The target was an immunity protein from Xenorhabdus, or possibly one domain of it.

Target sequence: MSYIKKMIENESIEDTLMYLSLKKSYQTIDLLYVQYRFEAIAEGILLNTYMKLFQERKLIQNGKKVIKGPNWEEPDFIKINKYNID

Starting antibody Fv, with heavy (H:) and light (L:) chains each numbered sequentially: VH: EVQLVESGGGLVQPGGSLRLSCAASGYTLSSYFMHWVRQAPGKGLEWIGGIYSGEGNTIFSPKFKGRFTISADTSKNTAYLQMNSLRAEDTAVYYCAREGKYPPLDYWGQGTLVTVSS VL: DIQMTQSPSSLSASVGDRVTITCRASSSSLSYQYHWYQQKPGKAPKLLIYSATNLQSGVPSRFSGSRSGTDFTLTISSLQPEDFATYYCQQVNVISNPSTFGQGTKVEIK

Predicted starting complex, target first:
Amino acid sequence: MSYIKKMIENESIEDTLMYLSLKKSYQTIDLLYVQYRFEAIAEGILLNTYMKLFQERKLIQNGKKVIKGPNWEEPDFIKINKYNID
Amino acid sequence: EVQLVESGGGLVQPGGSLRLSCAASGYTLSSYFMHWVRQAPGKGLEWIGGIYSGEGNTIFSPKFKGRFTISADTSKNTAYLQMNSLRAEDTAVYYCAREGKYPPLDYWGQGTLVTVSS
Amino acid sequence: DIQMTQSPSSLSASVGDRVTITCRASSSSLSYQYHWYQQKPGKAPKLLIYSATNLQSGVPSRFSGSRSGTDFTLTISSLQPEDFATYYCQQVNVISNPSTFGQGTKVEIK
Repeated sequence: MSYIKKMIENESIEDTLMYLSLKKSYQTIDLLYVQYRFEAIAEGILLNTYMKLFQERKLIQNGKKVIKGPNWEEPDFIKINKYNID
Repeated sequence: EVQLVESGGGLVQPGGSLRLSCAASGYTLSSYFMHWVRQAPGKGLEWIGGIYSGEGNTIFSPKFKGRFTISADTSKNTAYLQMNSLRAEDTAVYYCAREGKYPPLDYWGQGTLVTVSS
Repeated sequence: DIQMTQSPSSLSASVGDRVTITCRASSSSLSYQYHWYQQKPGKAPKLLIYSATNLQSGVPSRFSGSRSGTDFTLTISSLQPEDFATYYCQQVNVISNPSTFGQGTKVEIK
């Protein structure tokens, strides 16, 4: 909830997408970026980063779900539990 | 060194079934996508499908979904292609190939021949 | 037989010639990647170029790849005796994961 706003505002778009895409649709993430970090939308940065993660096999599609790809790397903010996510 | 070795090819009658194996060595199978590609005599390459066994993800060309299945046994570092309801047009050399973390299909096996004939 | 149109289907060339092979995709998308492979008779394919322009490790620098819109080109700047082979392009959709090969181009010695 509130950690999502702080994450979008403070973390790299790549790391945020590697975490959030496992849990939320791209449409939902796009709406959150419109609300909390609009500059990522305005120049297509969010969409381009999302596609790059698939091209690099960091994310892959499994049916309707997005899952970890072979090259997925845990974001540092998860490793250190920066947001106390359960 | 990375190696992929296909086995299980041979002569089979129409309507029959056959299971091909792809034994991987020099790397951990579950860490990479592995794909099956076939080539009919004198013809081009045709992608069948692939597996990322680390997450249990399989993908298929729509042409083969339903007749062919792909699986893996990570304890044996081996992937499998199960082919059912075989037809003459399934006669081909069957390759397994690894999708590299960096490049796409970077290592290929030598292929195993499947002949479907009465 | 529609996704990737590879041309020519065969060509004859002499050692030292510049050889160009083209694949045309039916559409473009950010989700597509394109790769080139070489296959010699009786052998498995070998990766040459990945993501349209990047030379695979161990591949001679006479091979190059380029893109113009939906046209993807493999070029051999000075053909060598070991380059007589069949060449395939491959399209991969990195979102839905299906893959398609072009029909192949056989390069023969003149």

All structures and binding outcomes here were predicted from modeled complexes, not measured.

The first candidate changed H:tyrosine 52 to glutamine, H:asparagine 57 to aspartate and L:valine 94 to isoleucine; binding dropped, according to the model. In the starting design, H:Tyr52 of CDR-H2 lay against target Ile60, Gly69 and Pro70, while H:Asn57 touched Ile60 and hydrogen-bonded to Asn62. L:Val94 of CDR-L3 rested on the target's helical Phe54 and Gln55. The candidate could not be placed reliably, so no single substitution could be blamed.

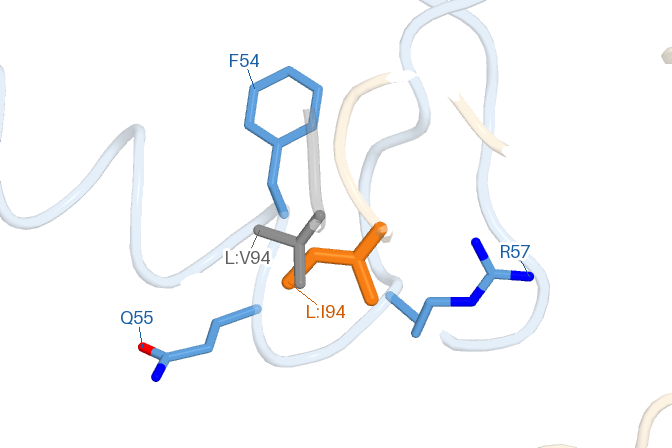
L:Valine 94 to isoleucine near target Phe54, Gln55 and Arg57, with the old side chain gray, the new one orange and the target blue. In every panel, a dashed line is a polar contact in that particular model; the text follows the consensus of the predictions, so the two can differ.

With L:tyrosine 32 to aspartate, L:valine 94 to isoleucine and L:isoleucine 95 to phenylalanine, predicted affinity hardly moved. The larger CDR-L3 side chains reached further, L:Ile94 adding target Met51 and L:Phe95 adding Tyr50 to its contacts with Met51 and Phe54. In CDR-L1, however, L:Asp32 gave up a faint contact with Gln55, L:Leu30 left Met51, and both L:Leu30 and L:Gln33 lost hydrogen bonds to Gln55. Gains and losses may have canceled, and the starting design was kept.

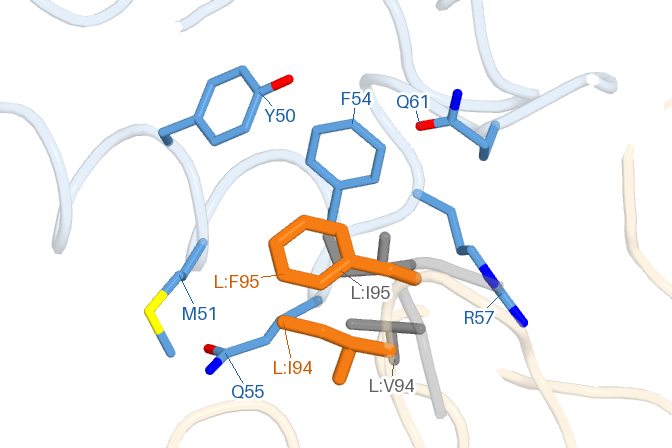
L:Valine 94 to isoleucine and L:isoleucine 95 to phenylalanine, with target Tyr50, Met51, Phe54 and Gln55.

The predicted effect of H:glutamate 99 to asparagine, L:leucine 30 to alanine and L:valine 94 to glycine was a large reduction in binding. H:Glu99 of CDR-H3 had formed a salt bridge with target Arg57, which a neutral asparagine cannot make. The other substitutions removed nonpolar bulk that had covered Met51 and Phe54. Any of these losses could have mattered, but no dependable complex emerged to distinguish them.

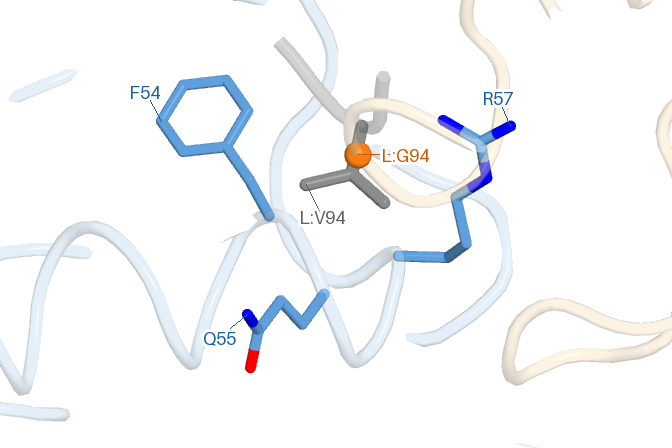
L:Valine 94 to glycine, laid onto the earlier design's pose, with target Phe54, Gln55 and Arg57.

Relative to the starting design, H:tyrosine 52 to methionine, H:lysine 101 to proline and L:isoleucine 95 to valine seemed to disfavor the modeled complex. The backbone of H:Lys101 had hydrogen-bonded to target Asn71, and proline both restricts a backbone and lacks its amide hydrogen. Methionine removed the ring beside Pro70, and valine shortened the side chain facing Met51 and Phe54. The binding geometry was uncertain, leaving the cause open.

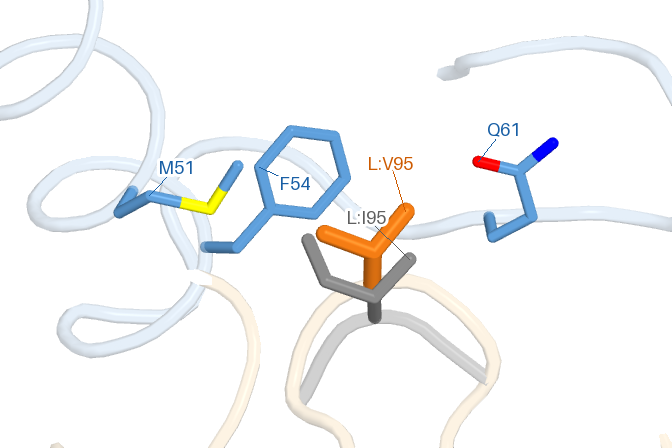
L:Isoleucine 95 to valine, with target Met51, Phe54 and Gln61.

When L:leucine 30 to isoleucine was tried alone, modeled binding held about steady. The isomer kept both the contact with target Met51 and the backbone hydrogen bond to Gln55, although L:Gln33 lost its own bond to the Gln55 backbone. Either branched side chain apparently suited this spot, and the substitution was not carried forward.

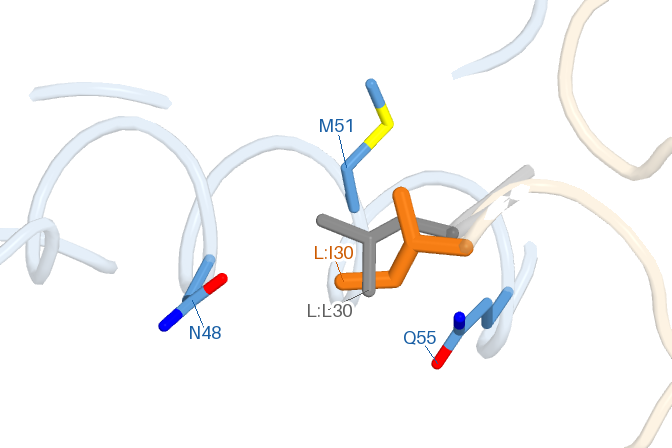
L:Leucine 30 to isoleucine, with target Asn48, Met51 and Gln55.

Under H:threonine 58 to isoleucine, predicted affinity moved upward, and this candidate became the best design so far. Neither side chain made lasting contact with the target, and neighboring H:Asn57 lost its packing against Asn62 while still hydrogen-bonding to it. The contacts did not explain the gain, though an indirect effect on CDR-H2 was possible.

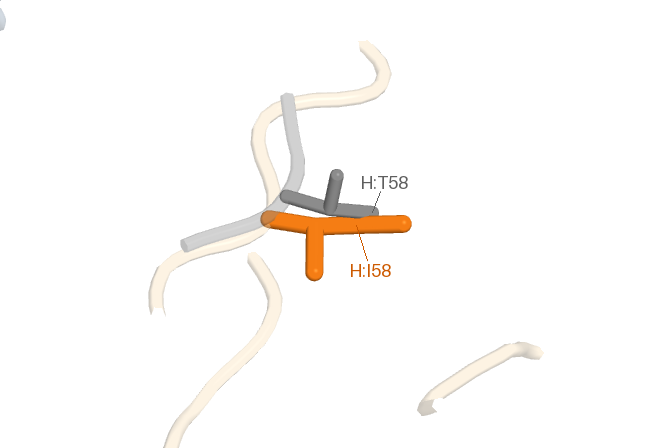
H:Threonine 58 to isoleucine, with no target residue close enough to draw.

Judged against that design, the computed effect of H:phenylalanine 33 to glutamine was a reduction in binding. The CDR-H1 ring had nestled against target Arg57, Ile60 and Pro70, which glutamine only grazed. L:Val94 gained a backbone hydrogen bond to Arg57, and L:Gln33 lost its bond to Gln55. A polar amide was probably a poor partner for this largely nonpolar patch.

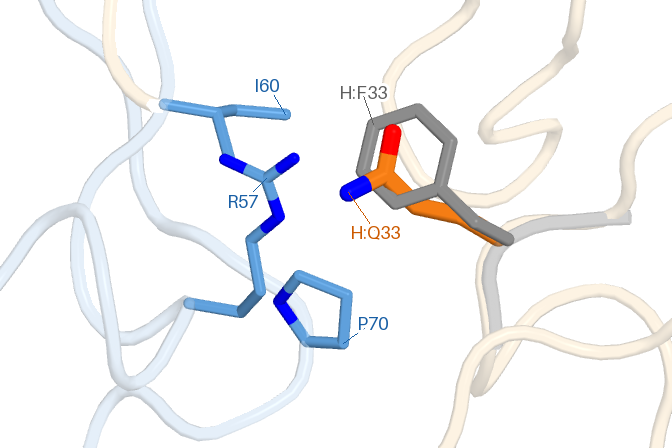
H:Phenylalanine 33 to glutamine, with target Arg57, Ile60 and Pro70.

Changing H:phenylalanine 33 to isoleucine seemed to leave predicted complex formation essentially unaffected. Isoleucine kept close contact with target Arg57 and Pro70, though not Ile60, and the light chain's hydrogen bonds shifted just as they had with glutamine. The comparison suggested that this position needed nonpolar packing more than an aromatic ring. Phenylalanine was retained.

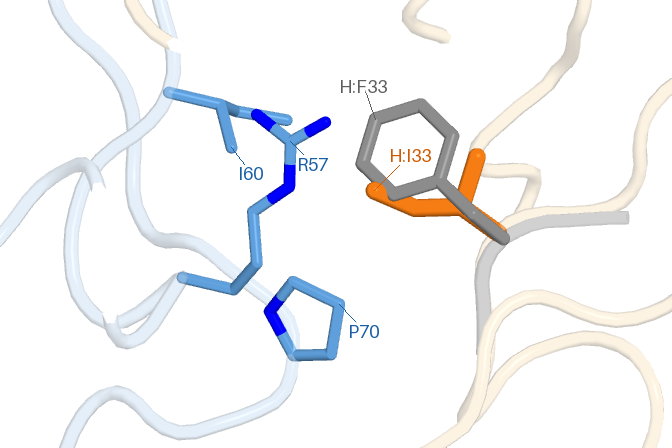
H:Phenylalanine 33 to isoleucine, with target Arg57, Ile60 and Pro70.

The next candidate changed H:glutamate 55 to phenylalanine, and binding fell sharply in the model. The CDR-H2 glutamate had leaned against Ile67 on a target strand, and the candidate had no trustworthy bound arrangement. The ring may have been too bulky, or the negative charge may have been useful near target Lys68, although no salt bridge had been seen there.

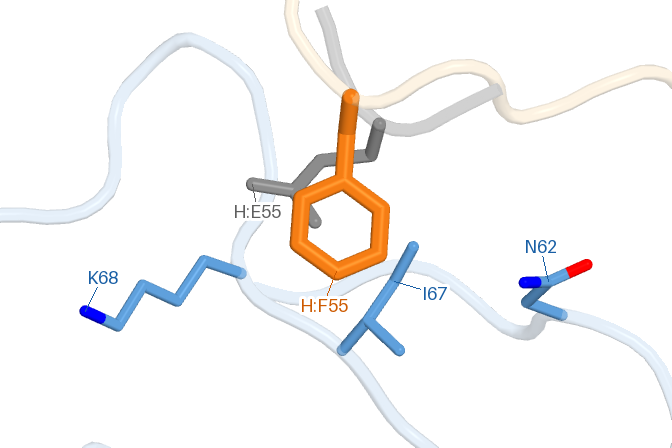
H:Glutamate 55 to phenylalanine, with target Asn62, Ile67 and Lys68.

With H:asparagine 57 to phenylalanine, expected affinity rose, giving a new best design so far. Asparagine had touched target Ile60 and hydrogen-bonded to Asn62 and the Gln61 backbone. Phenylalanine gave up those bonds and spread across Ile60, Asn62 and Ile67, while L:Ile95 gained contact with Gln61. Covering the isoleucines on these strands was probably worth more than the polar bonds, which must compete with water.

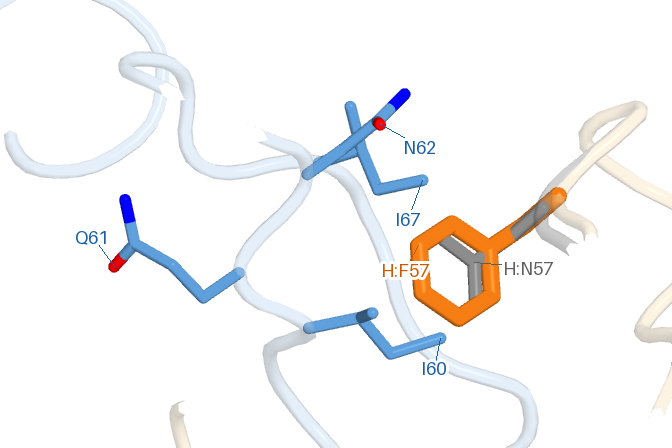
H:Asparagine 57 to phenylalanine, with target Ile60, Gln61, Asn62 and Ile67.

The predicted effect of H:phenylalanine 57 to tryptophan was a steep loss of binding. Tryptophan stayed against target Ile60 and Asn62 and hydrogen-bonded to the Gln61 backbone, but no longer met Ile67. L:Leu30 also lost contact with Leu47, and L:Asn97 lost its bond to the Gln61 backbone. The larger ring may have fitted poorly enough to disturb the light chain's seating.

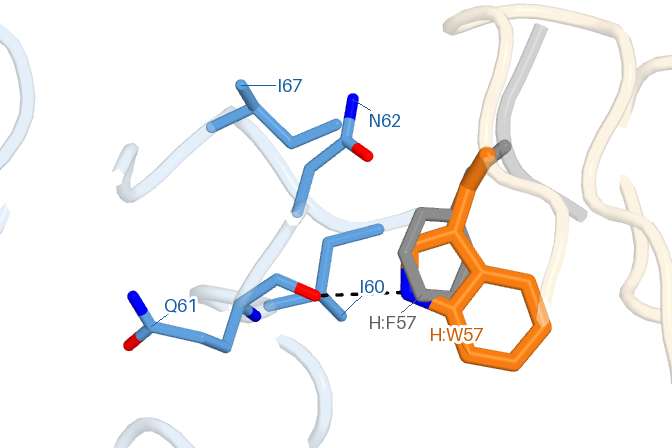
H:Phenylalanine 57 to tryptophan, with target Ile60, Gln61, Asn62 and Ile67.

Relative to the best design so far, H:tyrosine 52 to leucine, H:phenylalanine 57 to tryptophan and L:serine 31 to isoleucine seemed to disfavor the modeled complex strongly. The replaced rings had both covered target Ile60, whereas L:Ser31 had only brushed Met51. No reliable placement was found. Since tryptophan alone had caused a large predicted loss, little could be concluded about the other substitutions.

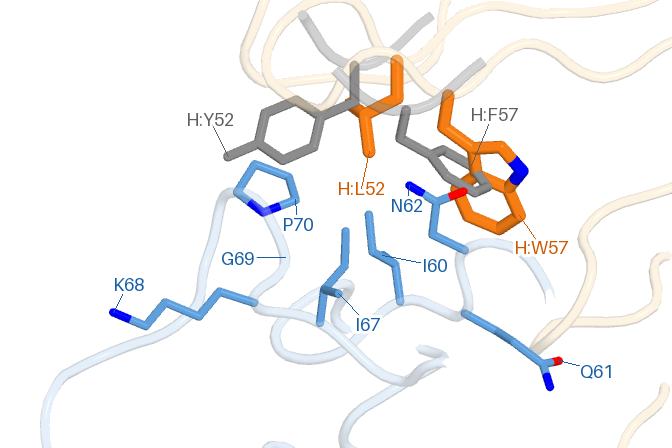
H:Phenylalanine 57 to tryptophan and H:tyrosine 52 to leucine, with target residues including Ile60, Asn62, Ile67 and Pro70.

When H:lysine 101 to asparagine was tried, computed binding dropped markedly. The backbone hydrogen bond to target Asn71 disappeared, asparagine found no stable contact, and L:Leu30 drew away from Leu47. A backbone bond does not itself require lysine, so these changes explained the result only partly. The side chain's length or charge may have helped position CDR-H3.

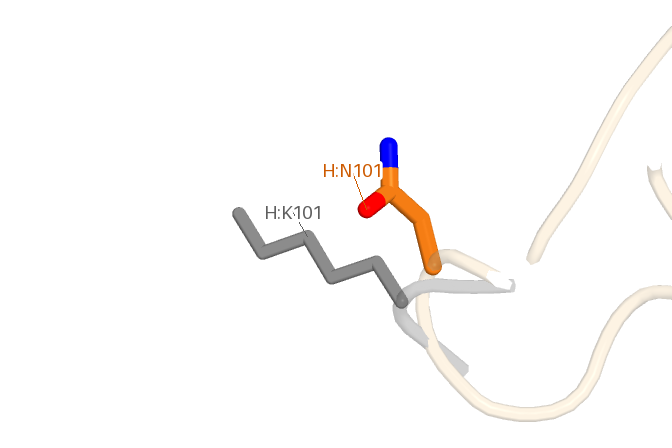
H:Lysine 101 to asparagine, with no target residue close enough to draw.

Under L:tyrosine 32 to phenylalanine, L:glutamine 33 to leucine and L:proline 98 to leucine, predicted affinity moved strongly upward, and all three were carried forward. L:Leu33 stayed against target Gln55 without glutamine's hydrogen bond, while L:Phe32 lost tyrosine's glancing contact there. Position 98 of CDR-L3 made no steady contact before or after. H:Lys101 lost its bond to Asn71, which was therefore dispensable here, and lay with H:Tyr102 against Glu56. The loops may have settled more favorably, but the contacts gave no clear explanation, and no substitution could be credited alone.

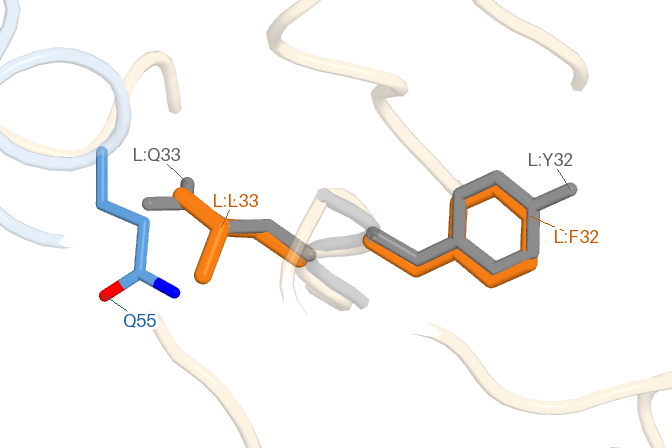
L:Glutamine 33 to leucine and L:tyrosine 32 to phenylalanine, with target Gln55.

Judged against that design, the predicted effect of H:proline 103 to isoleucine was about neutral. Proline had rested on target Arg57, whereas isoleucine made no lasting contact. Elsewhere in CDR-H3, H:Lys101 gained a hydrogen bond to the Pro70 backbone, and H:Tyr102 met Lys58 and Asn71. These gains may have offset the loss, and proline was kept.

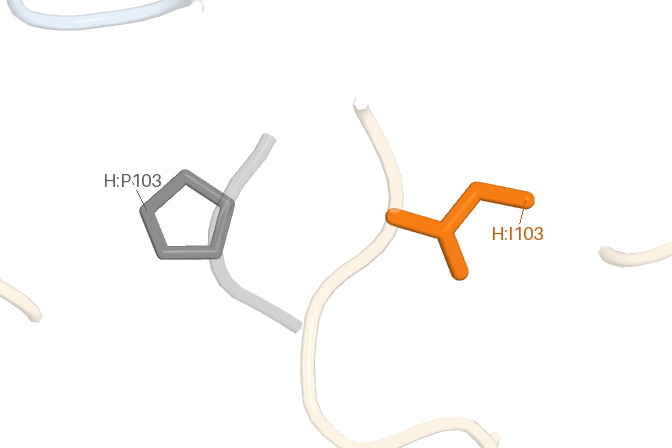
H:Proline 103 to isoleucine, with the old binder laid onto the new pose and no target residue close enough to draw.

The best design overall carried H:Ile58, H:Phe57, L:Phe32, L:Leu33 and L:Leu98. It was predicted to bind far better than the starting design, with a confidently modeled interface.

Final sequence: VH: EVQLVESGGGLVQPGGSLRLSCAASGYTLSSYFMHWVRQAPGKGLEWIGGIYSGEGFIIFSPKFKGRFTISADTSKNTAYLQMNSLRAEDTAVYYCAREGKYPPLDYWGQGTLVTVSS VL: DIQMTQSPSSLSASVGDRVTITCRASSSSLSFLYHWYQQKPGKAPKLLIYSATNLQSGVPSRFSGSRSGTDFTLTISSLQPEDFATYYCQQVNVISNLSTFGQGTKVEIK

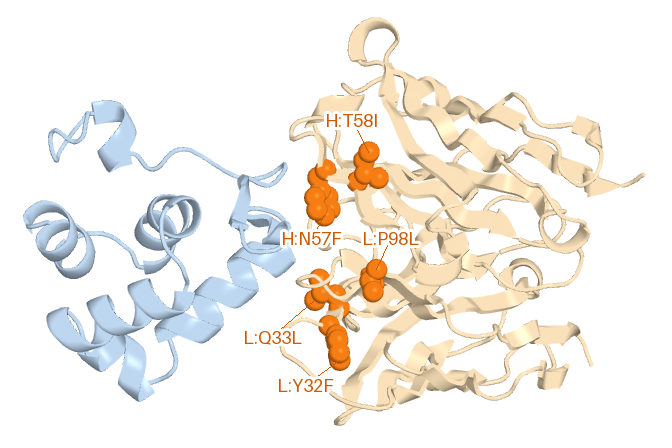
The final complex, with the target pale blue, the binder pale orange and side chains that differ from the start as orange spheres.

The predictions favored nonpolar cover over two parts of this target. Around Ile60, Ile67 and Pro70, they favored phenylalanine at H:57 and phenylalanine or isoleucine at H:33, alongside H:Tyr52. On the helix bearing Leu47, Met51, Phe54 and Gln55, they favored keeping nonpolar side chains at L:30, L:94 and L:95, with leucine at L:33 as part of the light-chain trio. Target Arg57 was met by a salt bridge from H:Glu99 and a hydrogen bond from L:Asn97, though neither these residues nor H:Tyr52 was tested alone. Away from direct contact, isoleucine was preferred to threonine at H:58.

The predictions also favored keeping H:Glu55 and H:Lys101, and avoiding glutamine at H:33, phenylalanine at H:55, tryptophan at H:57 and asparagine at H:101. Overall, they rewarded nonpolar side chains of fitting size more than added bulk or extra hydrogen bonds.